Engineer: The target is the BRCT domain of DNA ligase from Anaeromyxobacter dehalogenans: EARGPFAGKTVVLTGGLSAMSRDDAKAEVERRGGKVSGSVSRKTDLVVAGEEAGSKLEKARSLGVRVVGEEEFVRLLKE

The starting antibody Fv is: VH: EVQLVESGGNLVQPGGSLRLSCEVSGFTISGYGMSWVRQAPGQGLEWLSIISLSGSINYAESVKDRFTISRPDSKNTLYLQMNSLRAEDTGTYFCARGGPIYLFGMDVWGQGTTVTVSS VL: DIQMTQSPSSLSASVGDRVTITCQASQDVLLLLNWYQQKPGKAPKLLIYGADSLQTGVSSKFSGSGSGTHFTLTISSLQPEDIATYYCQQYYKRIISFGGGTKVEIK

Folding the sequences together gives this model.
């Protein structure tokens, strides 16, 4: 059922999104078979960093976790 | 088959109230973003309100103090409560479902219900 | 909030013509721009979503392009069944707005 870039993936959302609320972003990720986590770990597949992203972005960089901005996130939601 | 059916449109006097219903079939309403959109006679489309997948509610500025969208959990029905109606609220009112990627448009529409506000 | 300006407001073209309609947003809306067709007396029908993706069941004669503030809808070969008013619509910052519409006729 779930296919695409979020299927089976653990995603962290951080910072402010302009296009949609974080709750809506979470719902869209989950509808596509992903899981939204509150914290970044080595098991995190993707961090979506909005405006003024904080310590979660820094942790993603230190762990080598993929980071995308909001426009790329919207493109992934479309896939 | 996915279907949306609006009802409750009527002739009302200015200052009056009306409640529109949108009964859905073929899907569970709480799994989608749902909107109300209206169209005055001979005019373009005007979005009024949305209840999003996560349950967040937003209104167009022109109606936010007078209209209330709701989606009771026990029913597969979207509602629009309209208070303090004005002549400029006259038009056809559509309910619409967000698509599979609900942020990217309204993929299913009802046929609309007509509201006339006239003394 | 975001103003959507459609051009032209109306047009008349011959059967078989390529038709292009434009939509401009007053600010950057990323890819969150959709196109609808509305025939007289009917509900709108979604044609293109996310600027350039064709909705399931819609003819490939329709195509969309653009991002940010400038978007186009193209009808590759106009036919009588394409007589309608076409609307762009954005969803950005949790607000929805429609363009003013483009009425397409056959001369």
């Amino acid at each position: 059922e779930a296919r695409g870039p979020f299927a089976g993936k653990t995603v962290v959302l951080t910072g402010g999104l302009s296009a949609m609320s974080r709750d809506d972003a979470k719902a869209e990720v989950e509808r596509r078979g992903g899981k939204v986590s509150g914290s970044v770990s080595r098991k995190t597949d993707l961090v979506v960093a909005g405006e003024e992203a904080g310590s979660k972005l820094e942790k993603a960089r230190s762990l080598g976790v993929r980071v995308v901005g909001e426009e790329e996130f919207v493109r992934l939601l479309k896939e | 088959e996915v279907q949306l059916v609006e009802s409750g449109g009527n002739l009302v006097q200015p200052g009056g109230s009306l409640r529109l219903s949108c009964e859905v079939s073929g899907f569970t309403i709480s799994g989608y973003g749902m909107s109300w959109v209206r169209q005055a006679p001979g005019q373009g489309l005007e979005w009024l309100s949305i209840i999003s997948l996560s349950g967040s509610i937003n209104y167009a500025e022109s109606v936010k103090d007078r209209f209330t969208i709701s989606r009771p959990d026990s029913k597969n029905t979207l509602y629009l409560q309209m208070n303090s109606l004005r002549a400029e609220d006259t038009g056809t009112y559509f309910c619409a479902r967000g698509g599979p990627i609900y942020l990217f448009g309204m993929d299913v529409w009802g046929q609309g219900t007509t509201v006339t506000v006239s003394s | 909030d975001i103003q959507m300006t459609q051009s032209p407001s109306s047009l008349s073209a011959s059967v078989g013509d390529r038709v292009t309609i434009t939509c401009q947003a007053s600010q950057d809306v990323l890819l969150l721009l959709n196109w609808y067709q509305q025939k007289p007396g009917k509900a709108p029908k979604l044609l293109i979503y996310g600027a350039d993706s064709l909705q399931t069941g819609v003819s490939s004669k329709f195509s969309g392009s653009g991002s940010g503030t400038h978007f186009t809808l193209t009808i590759s070969s106009l036919q009588p069944e394409d007589i309608a008013t076409y609307y762009c619509q954005q969803y950005y910052k949790r607000i929805i707005s429609f363009g003013g519409g483009t009425k397409v006729e056959i001369k």

How does it sit?

Analyst: Every structure and change in binding here is a prediction, not a measurement. Numbering is sequential along each chain, and residues without a chain label are the target's.

Heavy-chain CDR-H2 lies against the helix carrying Asp23, Asp24, Ala27 and Arg31. Light-chain CDR-L1 and CDR-L2 cover the helix carrying Glu71, Val74, Arg75 and Lys78. CDR-H3 reaches both helices, while CDR-L3 follows the loop from Ser18 to Ser21.

Engineer: The first mutant combines heavy-chain p.Tyr102Leu with light-chain p.Tyr92Phe and p.Arg94Asn. What happens?

Analyst: Heavy-chain Tyr102 touches and hydrogen-bonds to Asp24, light-chain Tyr92 rests on Ser18 and Ala19, and light-chain Arg94 meets Ser21. The mutant ranks better and becomes the parent, the base for further substitutions. The leucine's backbone bonds to Glu28, the phenylalanine keeps both loop contacts, and the asparagine bonds to Asp24. Engaging both acids may help, though no substitution is isolated.

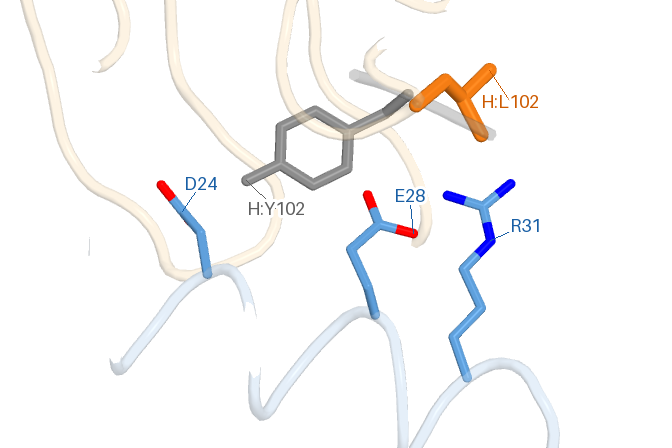
Heavy-chain p.Tyr102Leu near Asp24, Glu28 and Arg31, with the old side chain gray, the new one orange and target residues blue. The close-ups each come from a single predicted structure, whose polar contacts are dashed; the description keeps to bonds found in a majority of the models.

Engineer: What about heavy-chain p.Phe104Pro with light-chain p.Leu32Pro?

Analyst: The phenylalanine lies against Val74, Leu77 and Lys78, and the leucine against Ala19 and Val74. This pair ranks far worse than the parent. Neither proline holds a lasting contact, so lost hydrophobic packing is the likely cost, perhaps with backbone strain.

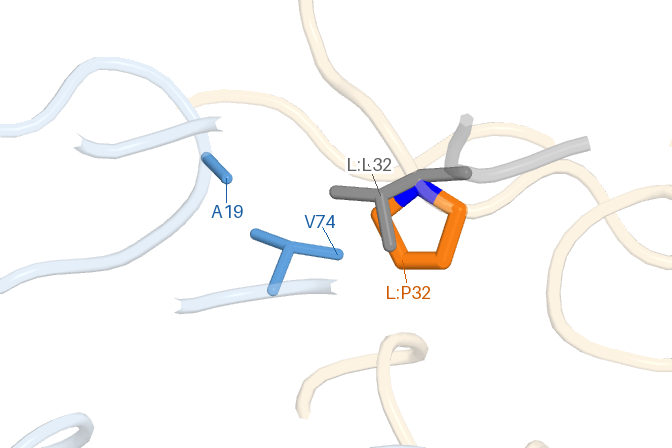
Light-chain p.Leu32Pro beside target Ala19 and Val74.

Engineer: And heavy-chain p.Ser54Tyr with light-chain p.Asp52Glu and p.Ser53Thr?

Analyst: Heavy-chain Ser54 touches Asp23 and bonds to Asp24 through both backbone and side chain. Light-chain Asp52 and Ser53 hold Lys78 by a salt bridge and a hydrogen bond. The mutant comes out far behind in the prediction. The glutamate switches to Arg75 and the threonine keeps its bond, but the tyrosine meets only Ala27, and heavy-chain Ser52 also releases Asp24. The ring probably cannot fit where the serine does.

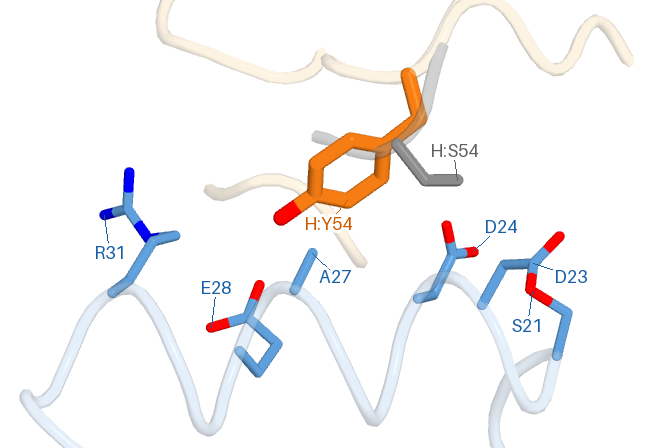
Heavy-chain p.Ser54Tyr near target Asp23, Asp24 and Ala27.

Engineer: How does heavy-chain p.Gly31Ser fare with light-chain p.Leu31Ile and p.Asp52Tyr?

Analyst: The glycine's backbone bonds to Arg31, the leucine covers Val74, Arg75 and Lys78, and the aspartate pairs with Lys78. The combination ranks worse. Serine and isoleucine preserve the old contacts, while tyrosine bonds to Arg75 and leans on Lys78. That points toward the missing salt bridge.

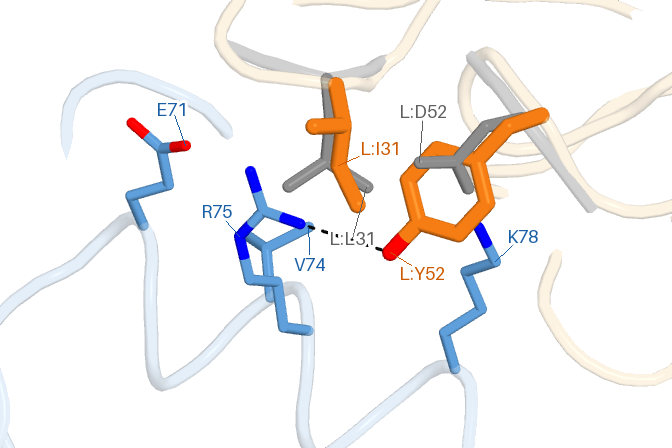
Light-chain p.Leu31Ile and p.Asp52Tyr with target Glu71, Val74, Arg75 and Lys78.

Engineer: What of heavy-chain p.Ile101Asn with light-chain p.Ser53Gln?

Analyst: In the parent, the isoleucine touches Glu28 and the serine bonds to Lys78. The prediction puts this mutant behind. The asparagine bonds to Arg32, the glutamine merely rests against Lys78, and light-chain Leu31 leaves Val74. The new bond apparently does not repay those losses.

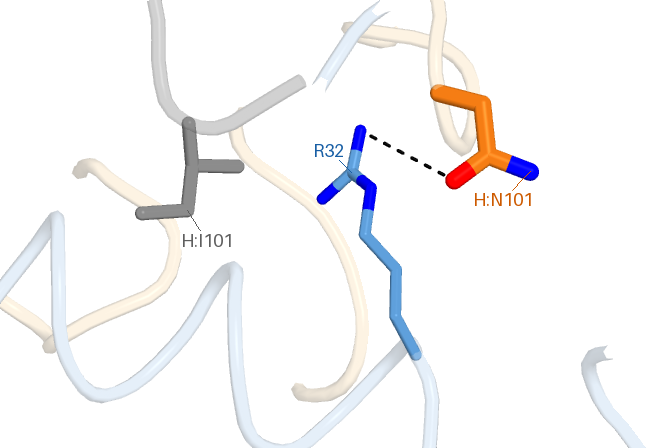
Heavy-chain p.Ile101Asn near target Arg32, with the old binder overlaid on the new pose.

Engineer: And light-chain p.Asp52Gln with p.Phe92Thr?

Analyst: The aspartate pairs with Lys78, and the phenylalanine spans Ser18 and Ala19. This ranks worse. The glutamine finds no stable partner, and the threonine reaches only Ala19. Losing either the charge or the ring's breadth could be responsible.

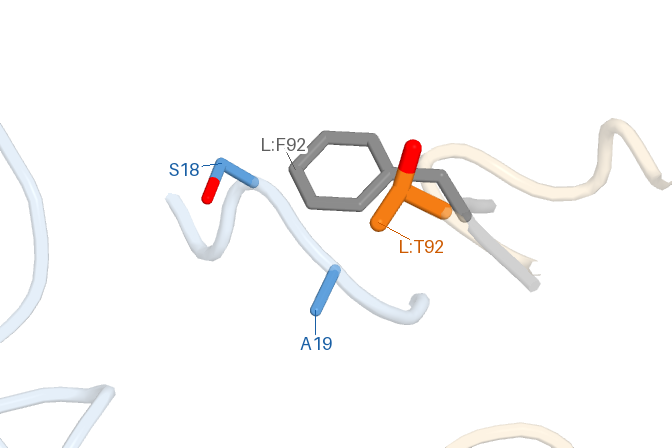
Light-chain p.Phe92Thr beside target Ser18 and Ala19.

Engineer: What do heavy-chain p.Ser54Thr and p.Ser56Arg do?

Analyst: Heavy-chain Ser54 engages Asp23 and Asp24, whereas heavy-chain Ser56 has no consistent contact. The mutant comes out behind. The threonine keeps the side-chain bond to Asp24 but loses the backbone one, the arginine reaches Ser21, and CDR-L3 loses contacts with Ala19. The added bulk may disturb how both loops sit.

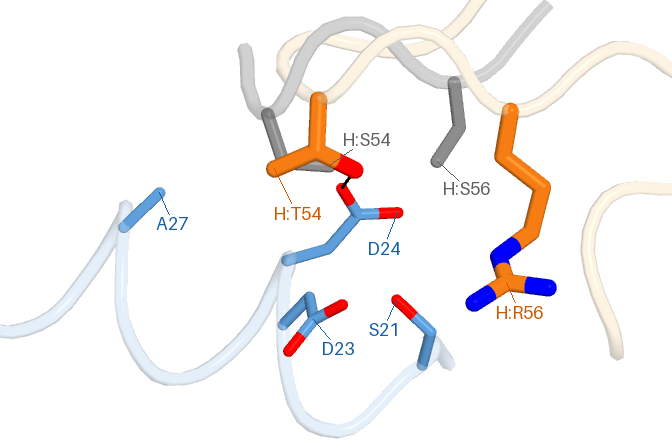
Heavy-chain p.Ser54Thr and p.Ser56Arg near target Ser21, Asp23 and Asp24.

Engineer: How about heavy-chain p.Gly31His with light-chain p.Phe92Leu?

Analyst: The glycine bonds to Arg31 through its backbone, and the phenylalanine covers Ser18 and Ala19. The result ranks worse. Histidine retains the backbone bond, but leucine loses Ala19. As with threonine, this hints that the loop prefers a broad aromatic face.

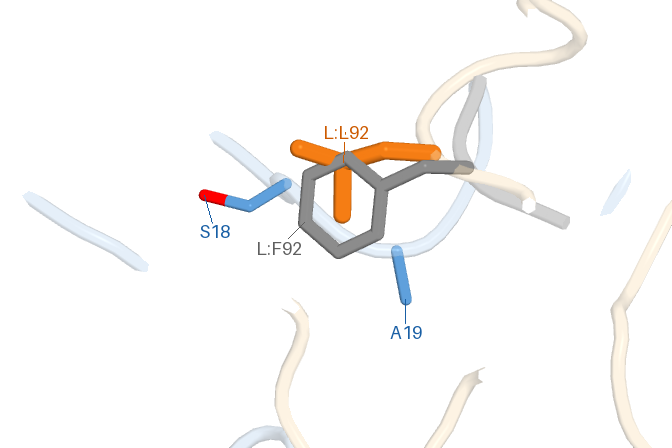
Light-chain p.Phe92Leu beside target Ser18 and Ala19.

Engineer: And heavy-chain p.Ser52Leu and p.Leu53Val with light-chain p.Gly50Leu?

Analyst: The serine bonds to Asp24, the original leucine lies across Ala27, Glu28 and Arg31, and the glycine's backbone bonds to Lys78. This mutant falls behind the parent. The pose shifts, and although light-chain Leu50 adds packing against Val74 and Lys78, both new heavy-chain residues disengage and heavy-chain Ser54 loses its Asp24 bonds. Loosening CDR-H2 probably outweighs the added packing.

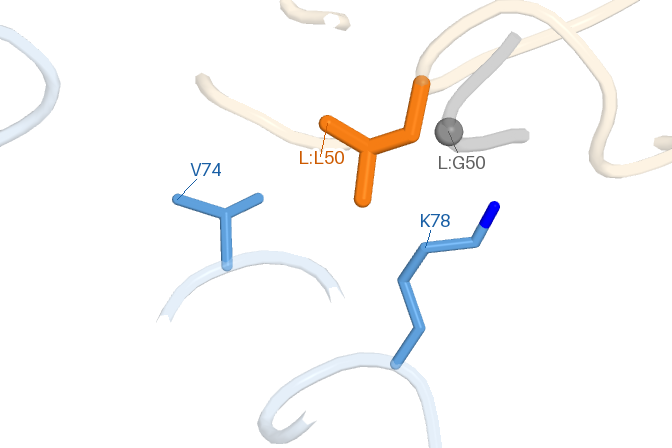
Light-chain p.Gly50Leu near target Val74 and Lys78.

Engineer: What about heavy-chain p.Leu103Gln with light-chain p.Leu31Ile?

Analyst: The heavy-chain leucine touches Met20, and the light-chain one covers Val74, Arg75 and Lys78. The mutant comes out ahead and becomes the parent. Glutamine hydrogen-bonds to Glu28, and isoleucine covers Glu71, Val74 and Arg75. The CDR-H3 backbone gains bonds to Arg31 and Arg32, and light-chain Asp52 adds a salt bridge to Arg75. An amide suits an acidic partner and may help seat the loop. The isoleucine also appears in a mutant that ranks worse, so its own contribution is unclear.

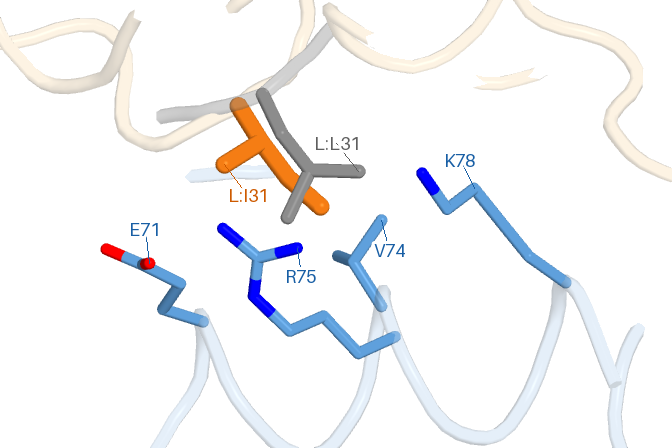
Light-chain p.Leu31Ile with target Glu71, Val74, Arg75 and Lys78.

Engineer: What follows from heavy-chain p.Gly31Asp with light-chain p.Val29Ile?

Analyst: The glycine now only grazes Arg31, and the valine has no persistent contact. The mutant ranks about level, so the parent stays. Heavy-chain Leu102 picks up Leu77, but the new residues remain as peripheral as the old, which likely explains the tolerance.

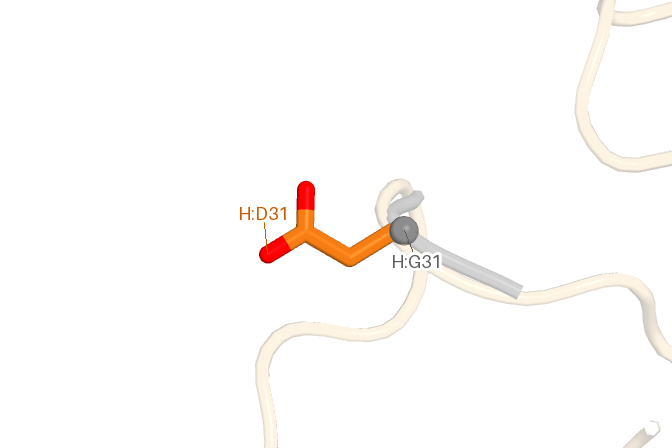
Heavy-chain p.Gly31Asp, with no target residue near enough to draw.

Engineer: And heavy-chain p.Ser56Arg with light-chain p.Ile31Trp?

Analyst: The serine brushes Ser21 and Asp24, while the isoleucine sits on Glu71, Val74 and Arg75. This ranks far worse. Arginine meets Ser21, tryptophan loses Arg75, and the pose shifts, breaking heavy-chain contacts with Arg31. Either large side chain might displace the antibody.

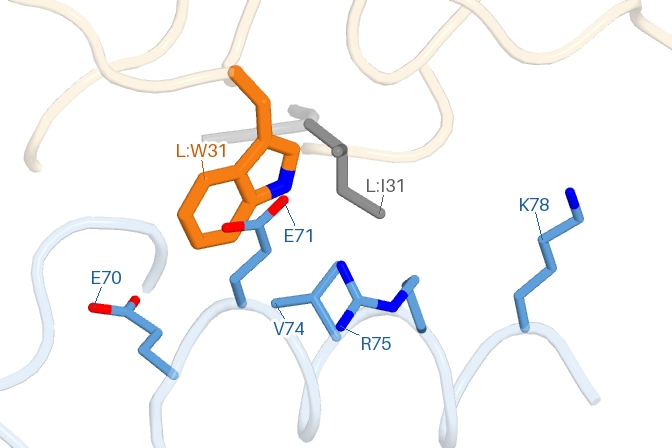
Light-chain p.Ile31Trp near target Glu71, Val74 and Arg75.

Engineer: How does heavy-chain p.Pro100Lys do with light-chain p.Gln55Glu and p.Ile95Arg?

Analyst: The proline's backbone bonds to Arg31, and neither light-chain residue reliably reaches the target. The prediction is roughly a tie, and the parent is kept. The lysine only skims Arg31, and the other two stay disengaged. Heavy-chain Leu102 gains Leu77, while light-chain Lys93 loses its backbone bond to Ser18. The contacts do not clearly explain why those losses cost so little.

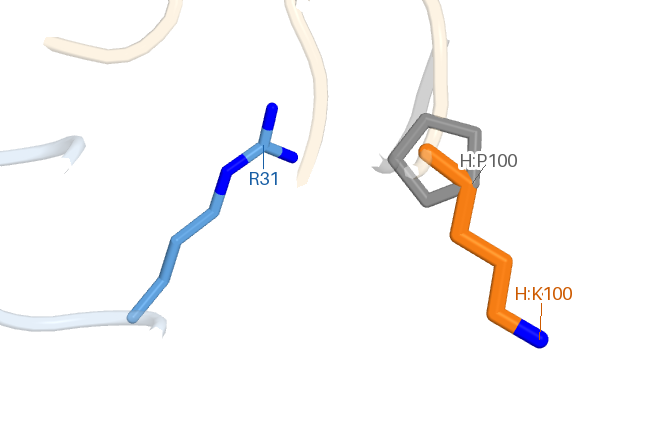
Heavy-chain p.Pro100Lys beside target Arg31.

Engineer: What of heavy-chain p.Pro100Gly and p.Phe104Ser with light-chain p.Ile31Asn?

Analyst: The proline bonds to Arg31, the phenylalanine now rests on Met20, and the isoleucine covers Glu71, Val74 and Arg75. The mutant lands far behind. Glycine and serine lose hold of the target, asparagine makes only glancing contact, and links to Arg32 and Arg75 disappear elsewhere. Lost hydrophobic surface and a floppier CDR-H3 are plausible causes.

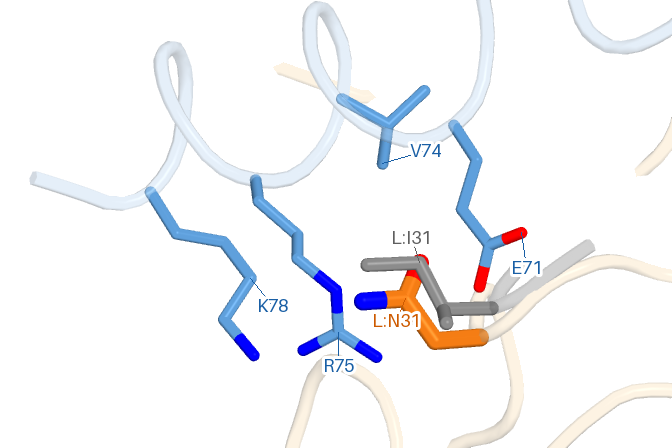
Light-chain p.Ile31Asn with target Glu71, Val74, Arg75 and Lys78.

Engineer: And heavy-chain p.Ser56Asp with light-chain p.Ser53Leu?

Analyst: The heavy-chain serine lightly touches Ser21 and Asp24, and the light-chain serine contacts and bonds to Lys78. This pair ranks far worse. The aspartate bonds to Ser21 but sits close to Asp23 and Asp24, while the leucine touches Lys78 without bonding. Charge repulsion probably compounds the lost bond.

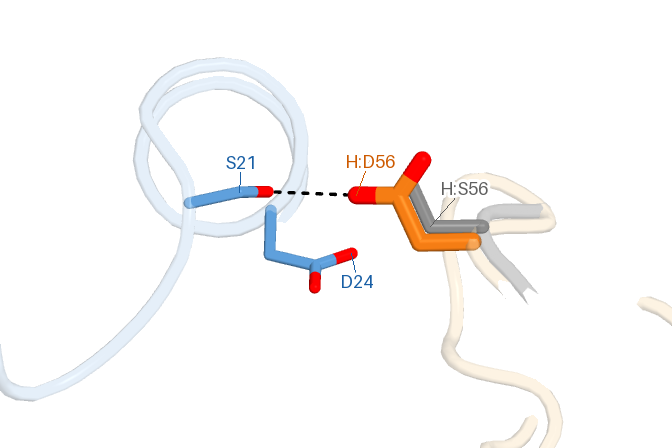
Heavy-chain p.Ser56Asp near target Ser21 and Asp24.

Engineer: Which design leads overall?

Analyst: The one carrying heavy-chain p.Tyr102Leu and p.Leu103Gln with light-chain p.Leu31Ile, p.Tyr92Phe and p.Arg94Asn. It ranks far better than the start, and its interface is confidently predicted. Its sequence is: VH: EVQLVESGGNLVQPGGSLRLSCEVSGFTISGYGMSWVRQAPGQGLEWLSIISLSGSINYAESVKDRFTISRPDSKNTLYLQMNSLRAEDTGTYFCARGGPILQFGMDVWGQGTTVTVSS VL: DIQMTQSPSSLSASVGDRVTITCQASQDVLILLNWYQQKPGKAPKLLIYGADSLQTGVSSKFSGSGSGTHFTLTISSLQPEDIATYYCQQYFKNIISFGGGTKVEIK

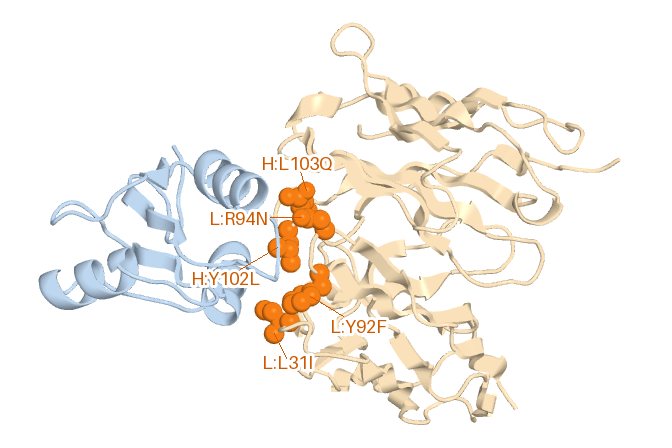
The final complex, with the target pale blue, the binder pale orange and side chains differing from the start as orange spheres.

Engineer: What does this target want from a binder?

Analyst: The substitutions come in groups, so each preference is an inference. Along the Asp24 helix, the predictions favor small hydrogen-bonding serines at heavy-chain 52 and 54, leucine packing at heavy-chain 53, glutamine at heavy-chain 103 facing Glu28, and CDR-H3 backbone bonds to Arg31 and Arg32.

Around Ala19, Met20 and Val74, they favor aromatic rings at heavy-chain 104 and light-chain 92, with medium aliphatic side chains at heavy-chain 102 and light-chain 31 and 32. Arg75 and Lys78 are best met by aspartate at light-chain 52 and a hydroxyl at light-chain 53.

The predictions disfavor bulk in place of the CDR-H2 serines, negative charge beside Asp23 and Asp24, tryptophan or asparagine at light-chain 31, and proline or small polar residues replacing the hydrophobic anchors.